# Mutating an antibody Fv against a bacterial DUF3343 domain-containing protein

Target, the DUF3343 domain-containing protein: MSALPPTHTLFLVPSANHAVQGEQALLRARIECRLLPVPRQVSSQCGVCLRVDWAERHRAGEVLGVAGTVVEGTHDIRMDGQQ

Starting Fv, numbered sequentially along each chain: VH: EVQLVQSGPELKKPGASVKVSCKASGYTFTNYGINWVRQAPGQGLEWMGWIYTNTGEPTYADDFKGRFVFSLDTSVSTAYLQISSLKAEDTAVYYCERVSKYSNWGQGTLVTVSS VL: DIQVTQSPSSLSASVGDRVTITCITSTDIRDNLNWYQQKPGKVPKLLISGAIRLEPGVPSRFSGSGSGTDFTLTISSLQPEDVATYYCLQQGPVPETFGQGTKVEIK

The predicted pose of the binder on its target:
């Protein structure tokens, strides 16, 4: 098999303040998430993102949208050995 | 094995204060927020607000801004609801809930306010 | 603040009946609606999140549908253990808001 399905989705945000606001919204909506630095495979720029399970990606997007969390981009990624 | 154990029932007079505790166990306390929900006798559920346990930052519904204060003691994995200047209309069961996919509710704390 | 109107306020049905409960919001909340069950004398239990997501351990006779402003909880075949009051909760804008509740009884 040439590729495995994604395990997570990353939501890229403009700042740590946006990340905390978005994390709060996701946790309130009962979506487990983590706030972490953007992986180098996704972007060479420094920044922060919100990581959710890939299965939650659509609902997470809706939650962030309603909460007014600015999302600059989304990336599906595979993280073996899930944290 | 997740448990939220709330403090016992309280009988208070108008004008007094009460502090309800909600002690969490079976999980990492700071990974999940805590909702506070009120239910007056024979009435529906009422969302009071929530507290983000990572930062301790509360958010209150409009009707609960003022006399109602959420706080934490993370060293003992405990959330608190303090109600000051108690009124008869504050008589209710107060629930804490860990905000997660599973139904993780405290057993409720009856606060009765009567003269 | 957003208004959440739940109907009916109560209903009585026979075992095996299809039961529907509706929740209407005053603004578009996309899919940000939860359903809770509270059996008599018990603490509330989350049944459905995100309008349609059945929570783990919830019987498959429960389902949710809708988006935007109109939402429905359906019990496809009512069972005796489903006697409870059901609440929707909007989770879009703060403050989150419960509906008034629907008391479900067996005839």
């Amino acid at each position: 098999m040439s590729a495995l399905p994604p395990t997570h989705t990353l939501f890229l945000v403009p700042s740590a303040n946006h990340a905390v606001q978005g994390e709060q919204a996701l946790l309130r909506a009962r979506i487990e998430c983590r706030l972490l630095p953007v992986p180098r495979q996704v972007s060479s720029q420094c920044g922060v993102c919100l990581r959710v399970d890939w299965a939650e990606r659509h609902r997470a997007g809706e939650v962030l949208g309603v909460a007014g969390t600015v999302v600059e981009g989304t990336h599906d990624i595979r993280m073996d050995g899930q944290q | 094995e997740v448990q939220l154990v709330q403090s016992g029932p309280e009988l208070k007079k108008p004008g007094a204060s009460v502090k309800v505790s909600c002690k969490a166990s079976g999980y990492t306390f700071t990974n999940y927020g805590i909702n506070w929900v009120r239910q007056a006798p024979g009435q529906g559920l009422e969302w009071m607000g929530w507290i983000y346990t990572n930062t301790g930052e509360p958010t209150y519904a409009d009707d609960f801004k003022g006399r109602f204060v959420f706080s934490l003691d993370t060293s003992v994995s405990t959330a608190y609801l303090q109600i000051s200047s108690l009124k008869a209309e504050d008589t209710a069961v107060y629930y804490c809930e860990r905000v997660s996919k599973y139904s993780n509710w405290g057993q409720g704390t009856l606060v009765t306010v009567s003269s | 603040d957003i208004q959440v109107t739940q109907s009916p306020s109560s209903l009585s049905a026979s075992v095996g009946d299809r039961v529907t409960i509706t929740c209407i919001t005053s603004t578009d909340i996309r899919d940000n609606l939860n359903w809770y069950q509270q059996k008599p004398g018990k603490v509330p239990k989350l049944l459905i999140s995100g309008a349609i997501r059945l929570e783990p351990g919830v019987p498959s006779r429960f389902s949710g549908s809708g988006s935007g402003t109109d939402f429905t909880l359906t019990i496809s075949s009512l069972q005796p253990e489903d006697v409870a009051t059901y609440y929707c909760l909007q989770q879009g804008p703060v403050p989150e808001t419960f509906g008034q509740g629907t008391k479900v009884e067996i005839k």

None of these binders was made or tested, and all structures and binding effects were computed rather than measured.

## The VL loops, from target Arg28 to Val66

Step 1 made VL Glu96Pro in CDR-L3, which, by prediction, probably left the binder holding the target far less tightly. VL Glu96 had formed a salt bridge with target Arg28, and with proline the complex could not be modelled reliably. Proline removes the charge and restricts the backbone, and either effect could have been responsible. The starting design was kept.

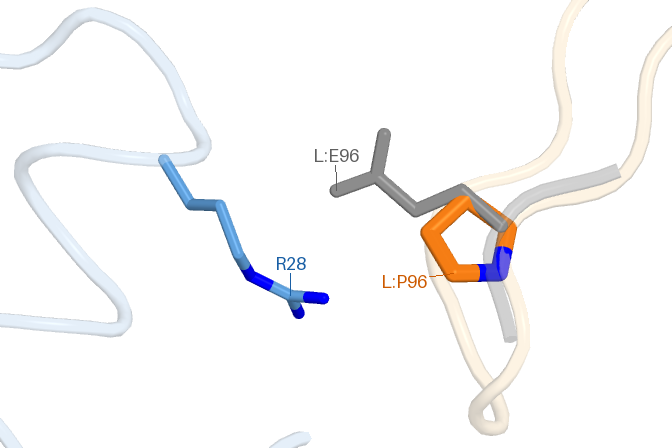
VL Glu96Pro is laid onto the earlier pose beside target Arg28, with the old side chain gray, the new one orange and the target blue. Throughout, dashed lines are the polar contacts of just the one model drawn; the text goes by what most predictions agree on, which may be fewer bonds.

Step 2 combined VL Asn32Phe in CDR-L1 with VL Gly92Leu and Pro93Tyr in CDR-L3. Predicted binding far surpassed that of the starting design. The old residues had at most grazed the target. Now VL Phe32 lay against target Ala29, Arg59, Glu62 and Val63, VL Leu92 covered target Val63 and Val66, and VL Tyr93 also met Val66. Larger side chains plausibly buried a nonpolar helical patch, though no single mutation could be credited. All three were carried forward.

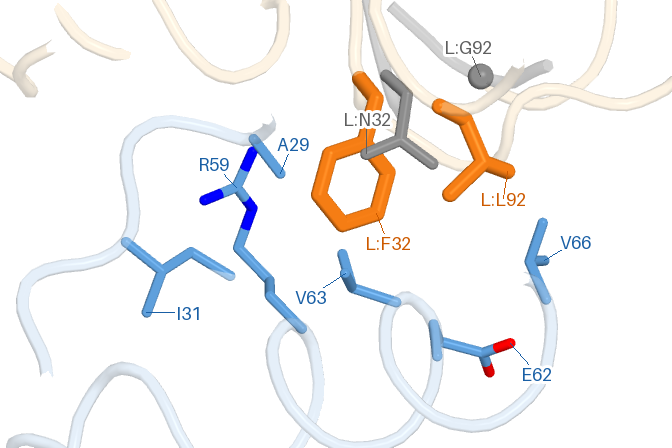
VL Asn32Phe and Gly92Leu are shown with target Ala29, Ile31, Arg59, Glu62, Val63 and Val66, the old binder laid onto the new pose.

## The VH loops near target Glu23

Step 3 made VH Tyr52Asn in CDR-H2. The model suggested lower affinity than for the best design so far. The tyrosine had hydrogen-bonded to target Glu23 and rested against Glu23 and Gln24, whereas asparagine kept only the Gln24 contact. It was probably too short to replace the ring and its hydroxyl, and tyrosine stayed.

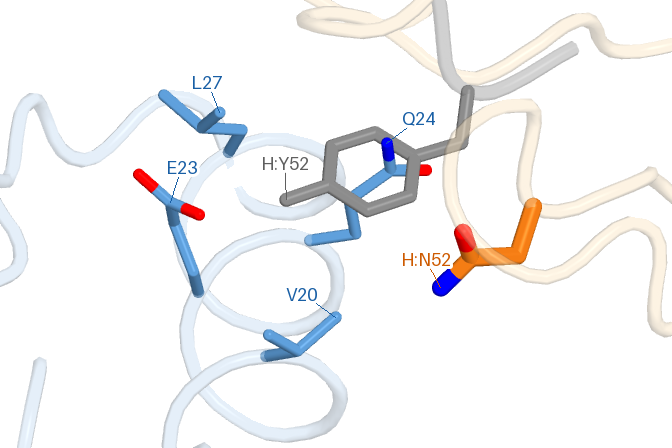
VH Tyr52Asn is shown with target Val20, Glu23, Gln24 and Leu27.

In step 4, carrying VH Asn31Arg in CDR-H1 and VH Asn54Arg in CDR-H2, the binder improved on the best design so far in predicted binding. At VH position 54, a hydrogen bond to target Glu23 became a salt bridge. VH Arg31 lay against target Arg34, which the asparagine had only brushed, although this brought like charges together. VL Gln91 and Leu92 also gained backbone hydrogen bonds to target Arg28. The salt bridge seemed the likelier benefit, but it was not isolated. Both mutations were kept.

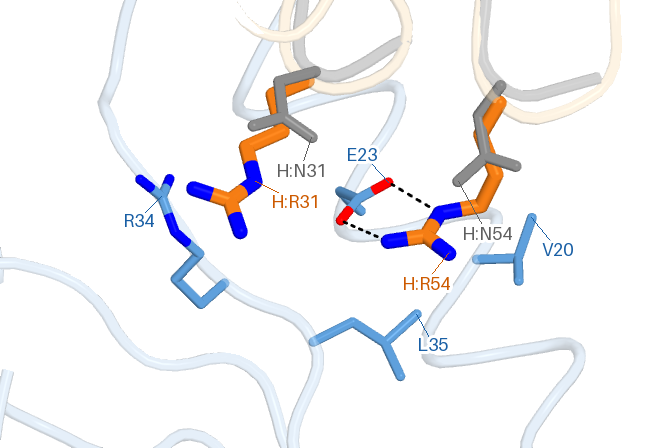
VH Asn31Arg and Asn54Arg are shown with target Val20, Glu23, Arg34 and Leu35.

## Both chains along the target helices

Step 5 joined VL Asp31Ile in CDR-L1 to VL Tyr93Leu and Glu96Lys. With these mutations, the complex was expected to be far less stable than that of the best design so far. No dependable pose emerged. Previously, VL Asp31 and Glu96 had formed salt bridges with target Arg59 and Arg28, respectively, and VL Tyr93 had covered target Val66. Removing the acids and placing lysine near an arginine probably spoiled the charge match, consistent with step 1. The variant was dropped.

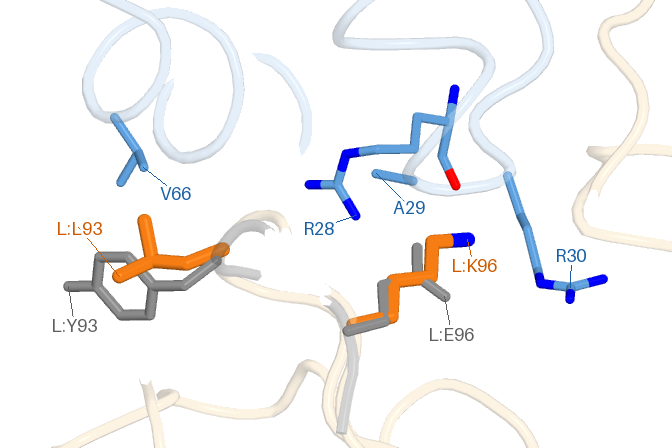
VL Tyr93Leu and Glu96Lys are laid onto the earlier pose with target Arg28, Ala29, Arg30 and Val66.

Step 6 paired VH Tyr52Asn with VL Phe32Leu. Predicted affinity afterwards was greatly reduced, and neither was kept. VH Tyr52 had spanned target Val20, Glu23, Gln24 and Leu27, hydrogen-bonding to Glu23 and the Val20 backbone, while asparagine only skimmed Gln24 and Leu27. VL Leu32 still reached target Arg59 but lost the ring's contacts with Glu62 and Val63. Smaller side chains apparently loosened the fit in both regions.

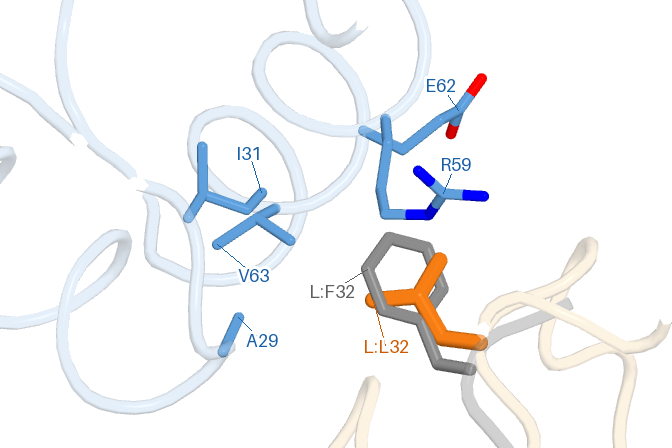
VL Phe32Leu is shown with target Ala29, Ile31, Arg59, Glu62 and Val63.

Step 7 made VL Phe32Tyr and, in CDR-L3, VL Val94Ile. As modelled, the variant probably bound about as tightly as the best design so far, and it was not adopted. VL Ile94 rested on target Arg28 as valine had. VL Tyr32 lost target Arg59 and only grazed Glu62, Val63 and Val66, while VL Arg30 shifted its packing from target Glu62 to Val66. The contacts did not clearly explain why the looser ring was tolerated.

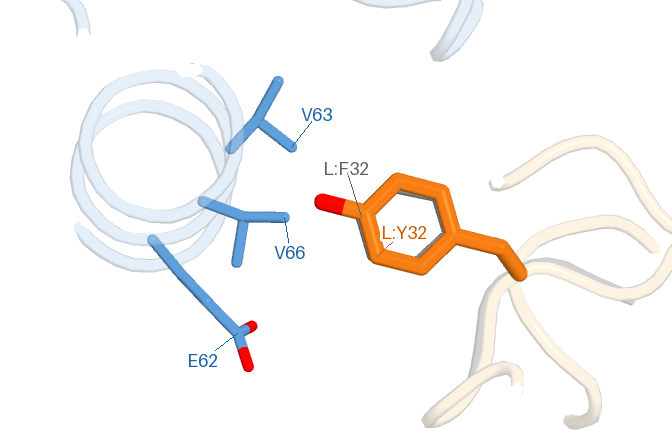
VL Phe32Tyr is shown with target Glu62, Val63 and Val66, the old binder laid onto the new pose.

Step 8 combined VH Arg54Leu, VH Val99Ile in CDR-H3 and VL Gly50Leu in CDR-L2. Computed binding trailed far behind that of the best design so far, which was retained. VH Ile99 added target Arg30 to the existing Arg28 contact, and VL Leu50 settled against target Arg59, which glycine had scarcely reached. However, VH Leu54 could not form the salt bridge to target Glu23, and VL Asp31 and Phe32 no longer packed against target Arg59. The lost charge pair and crowding near Arg59 were both plausible causes.

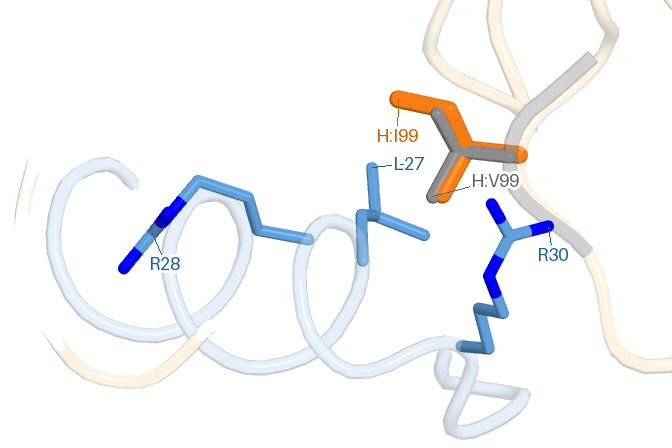
VH Val99Ile is shown with target Leu27, Arg28 and Arg30.

## The target loop at Arg30 to Glu32 and the helix before it

Step 9 made VH Ser100Gly in CDR-H3. The model suggested that affinity stayed about where it was, and serine was retained. The hydrogen bond to target Arg30 involved backbone and survived with glycine, so the side chain appeared dispensable. VH Arg98 gained a backbone hydrogen bond to the same arginine, while VH Tyr32 let go of target Glu32.

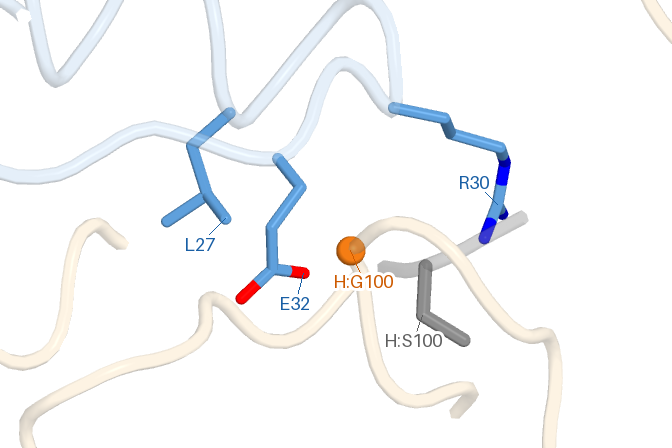
VH Ser100Gly is shown with target Leu27, Arg30 and Glu32.

In step 10, carrying VH Tyr52Asn, VH Ser100Trp and VL Tyr93Trp, the binder was severely impaired in predicted binding relative to the best design so far. VH Trp100 traded the backbone hydrogen bond for packing against target Arg30 and Arg59, and VL Trp93 spread from target Val66 onto Ala25, Arg28, Ala29 and Val63. But the pose shifted, and VH Asn52 left the tyrosine's helical site, merely brushing target Glu32. The added bulk may have displaced the binder. None of the mutations was kept.

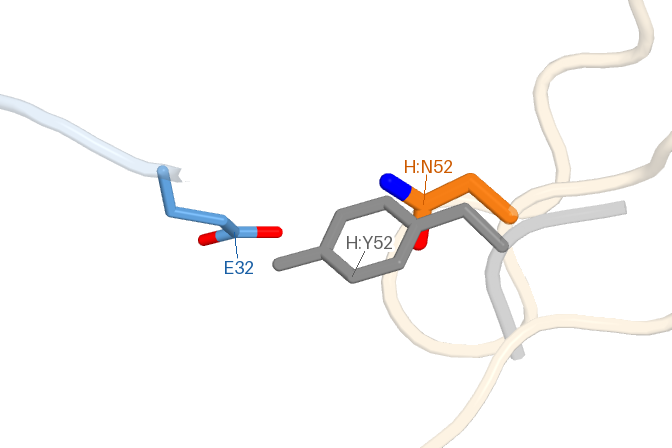
VH Tyr52Asn is shown with target Glu32, the old binder laid onto the new pose.

Step 11 made VH Arg54Tyr and VL Val94Asp. With both in place, the complex was expected to be less stable, and the best design so far stood. VL Asp94 kept valine's packing against target Arg28 and added a salt bridge, but VH Tyr54 hardly reached target Glu23, and VH Tyr52 lost target Val20. As in step 8, the result suggested that a positive partner for target Glu23 mattered.

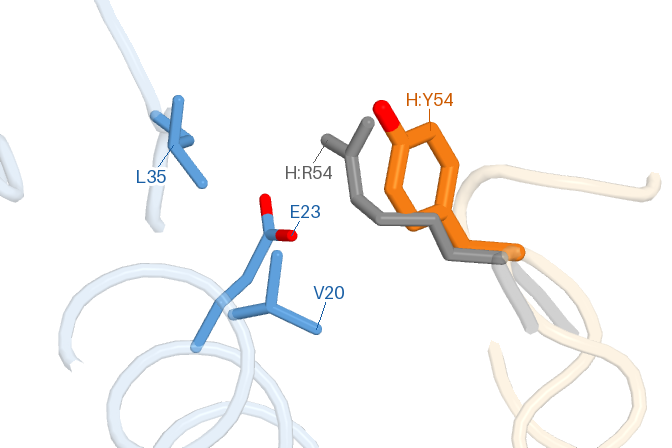
VH Arg54Tyr is shown with target Val20, Glu23 and Leu35.

Step 12 combined VH Tyr32Arg in CDR-H1, VH Ser100Asn and VL Val94Thr. Predicted affinity afterwards was reduced, and the variant was set aside. VH Arg32 replaced tyrosine's hydrogen bond and packing at target Glu32 with a salt bridge. VH Asn100 kept the backbone bond to target Arg30, and VL Thr94 exchanged packing for a hydrogen bond at target Arg28. Elsewhere, VH Trp50 lost target Leu27. The new polar contacts, which must compete with water, perhaps did not repay the lost packing.

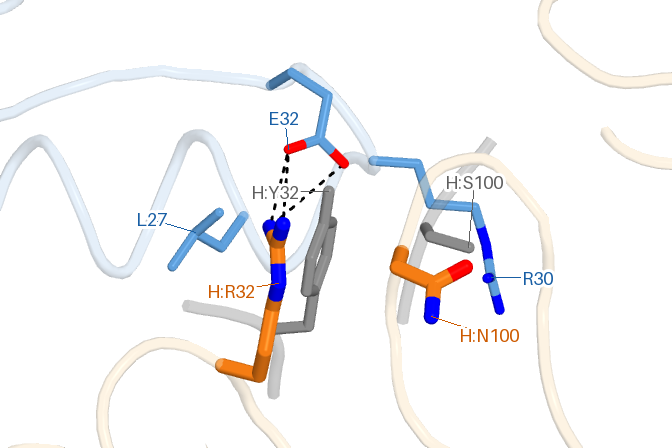
VH Ser100Asn and Tyr32Arg are shown with target Leu27, Arg30 and Glu32.

## Around target Arg59 and Arg30

Step 13 made VL Arg53Trp in CDR-L2, which in the model probably left binding about as tight as before. The arginine had formed a salt bridge with target Glu56 but also sat near target Arg59, whereas tryptophan found no lasting contact. Losing an attraction and a repulsion together may have cancelled out. Arginine stayed.

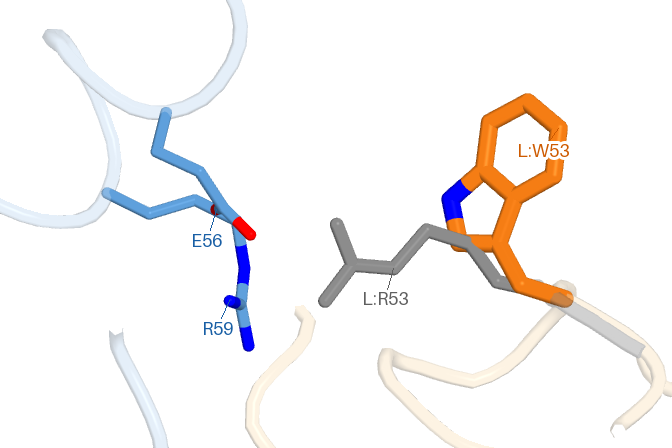
VL Arg53Trp is shown with target Glu56 and Arg59.

Step 14 made VL Gln91Asp in CDR-L3. Predicted binding surpassed that of the best design so far, and the mutation was carried forward. Aspartate kept the backbone hydrogen bond to target Arg28 and replaced packing against target Ala29 and Arg30 with a salt bridge to Arg30. VL Glu96 now paired with that arginine too, while VH Ser100 and VL Tyr36 lost their hydrogen bonds to it. More negative charge apparently suited this basic patch.

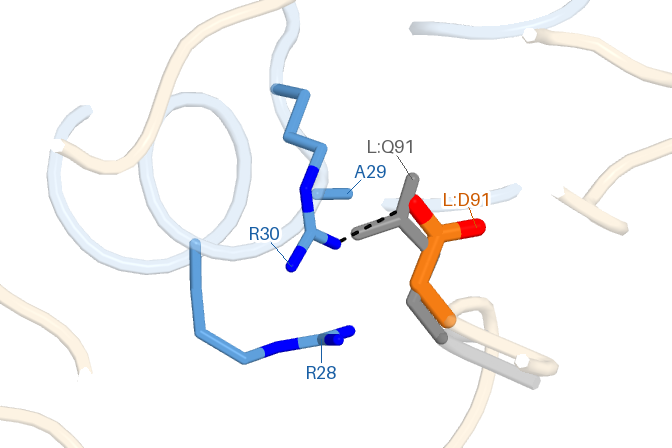
VL Gln91Asp is shown with target Arg28, Ala29 and Arg30.

Step 15 made VH Ser100Gly on this new background. The model suggested essentially unchanged affinity, and serine remained. Glycine restored the backbone hydrogen bond to target Arg30, which serine now only grazed. However, VL Asp91 lost its salt bridge and VH Tyr32 again released target Glu32. The gain in step 14 may therefore have reflected overall local charge more than one fixed pairing.

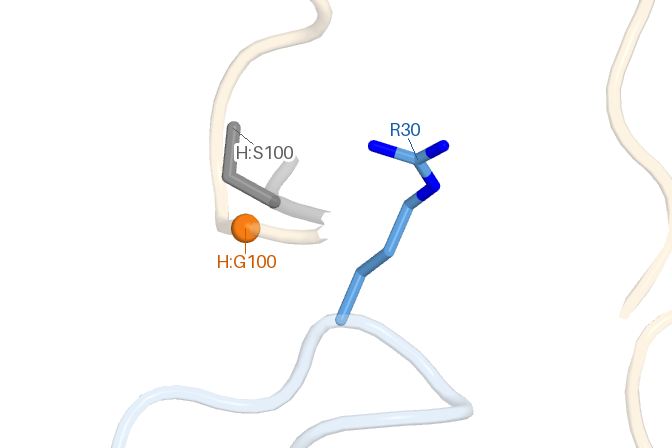
VH Ser100Gly is shown with target Arg30.

## The whole interface

The best design overall came from step 14 and was predicted to bind far better than the start, with a confidently modelled interface. It carried VH Asn31Arg and Asn54Arg, and VL Asn32Phe, Gln91Asp, Gly92Leu and Pro93Tyr.

Final Fv: VH: EVQLVQSGPELKKPGASVKVSCKASGYTFTRYGINWVRQAPGQGLEWMGWIYTRTGEPTYADDFKGRFVFSLDTSVSTAYLQISSLKAEDTAVYYCERVSKYSNWGQGTLVTVSS VL: DIQVTQSPSSLSASVGDRVTITCITSTDIRDFLNWYQQKPGKVPKLLISGAIRLEPGVPSRFSGSGSGTDFTLTISSLQPEDVATYYCLQDLYVPETFGQGTKVEIK

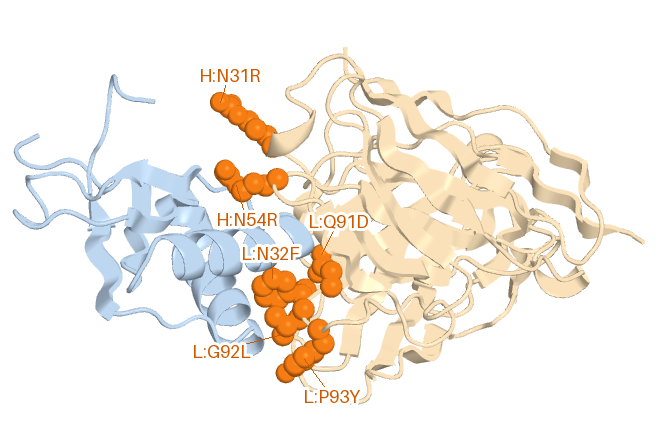
The final complex is shown with the target pale blue, the binder pale orange and the side chains that differ from the start as orange spheres.

The predictions favored acids at VL 91 and 96, facing target Arg28 and Arg30. Around target Glu23, they favored tyrosine at VH 52 and, judging from combined mutations, arginine at VH 54. Over target Val63 and Val66, they favored a group of large hydrophobic side chains: an aromatic at VL 32, leucine at VL 92 and tyrosine at VL 93. VH 100 tolerated glycine, and VL 53 tolerated tryptophan. The predictions went against designs that removed VL Glu96, shortened VH Tyr52 or neutralized VH Arg54, even when added bulk or a new salt bridge made contacts elsewhere.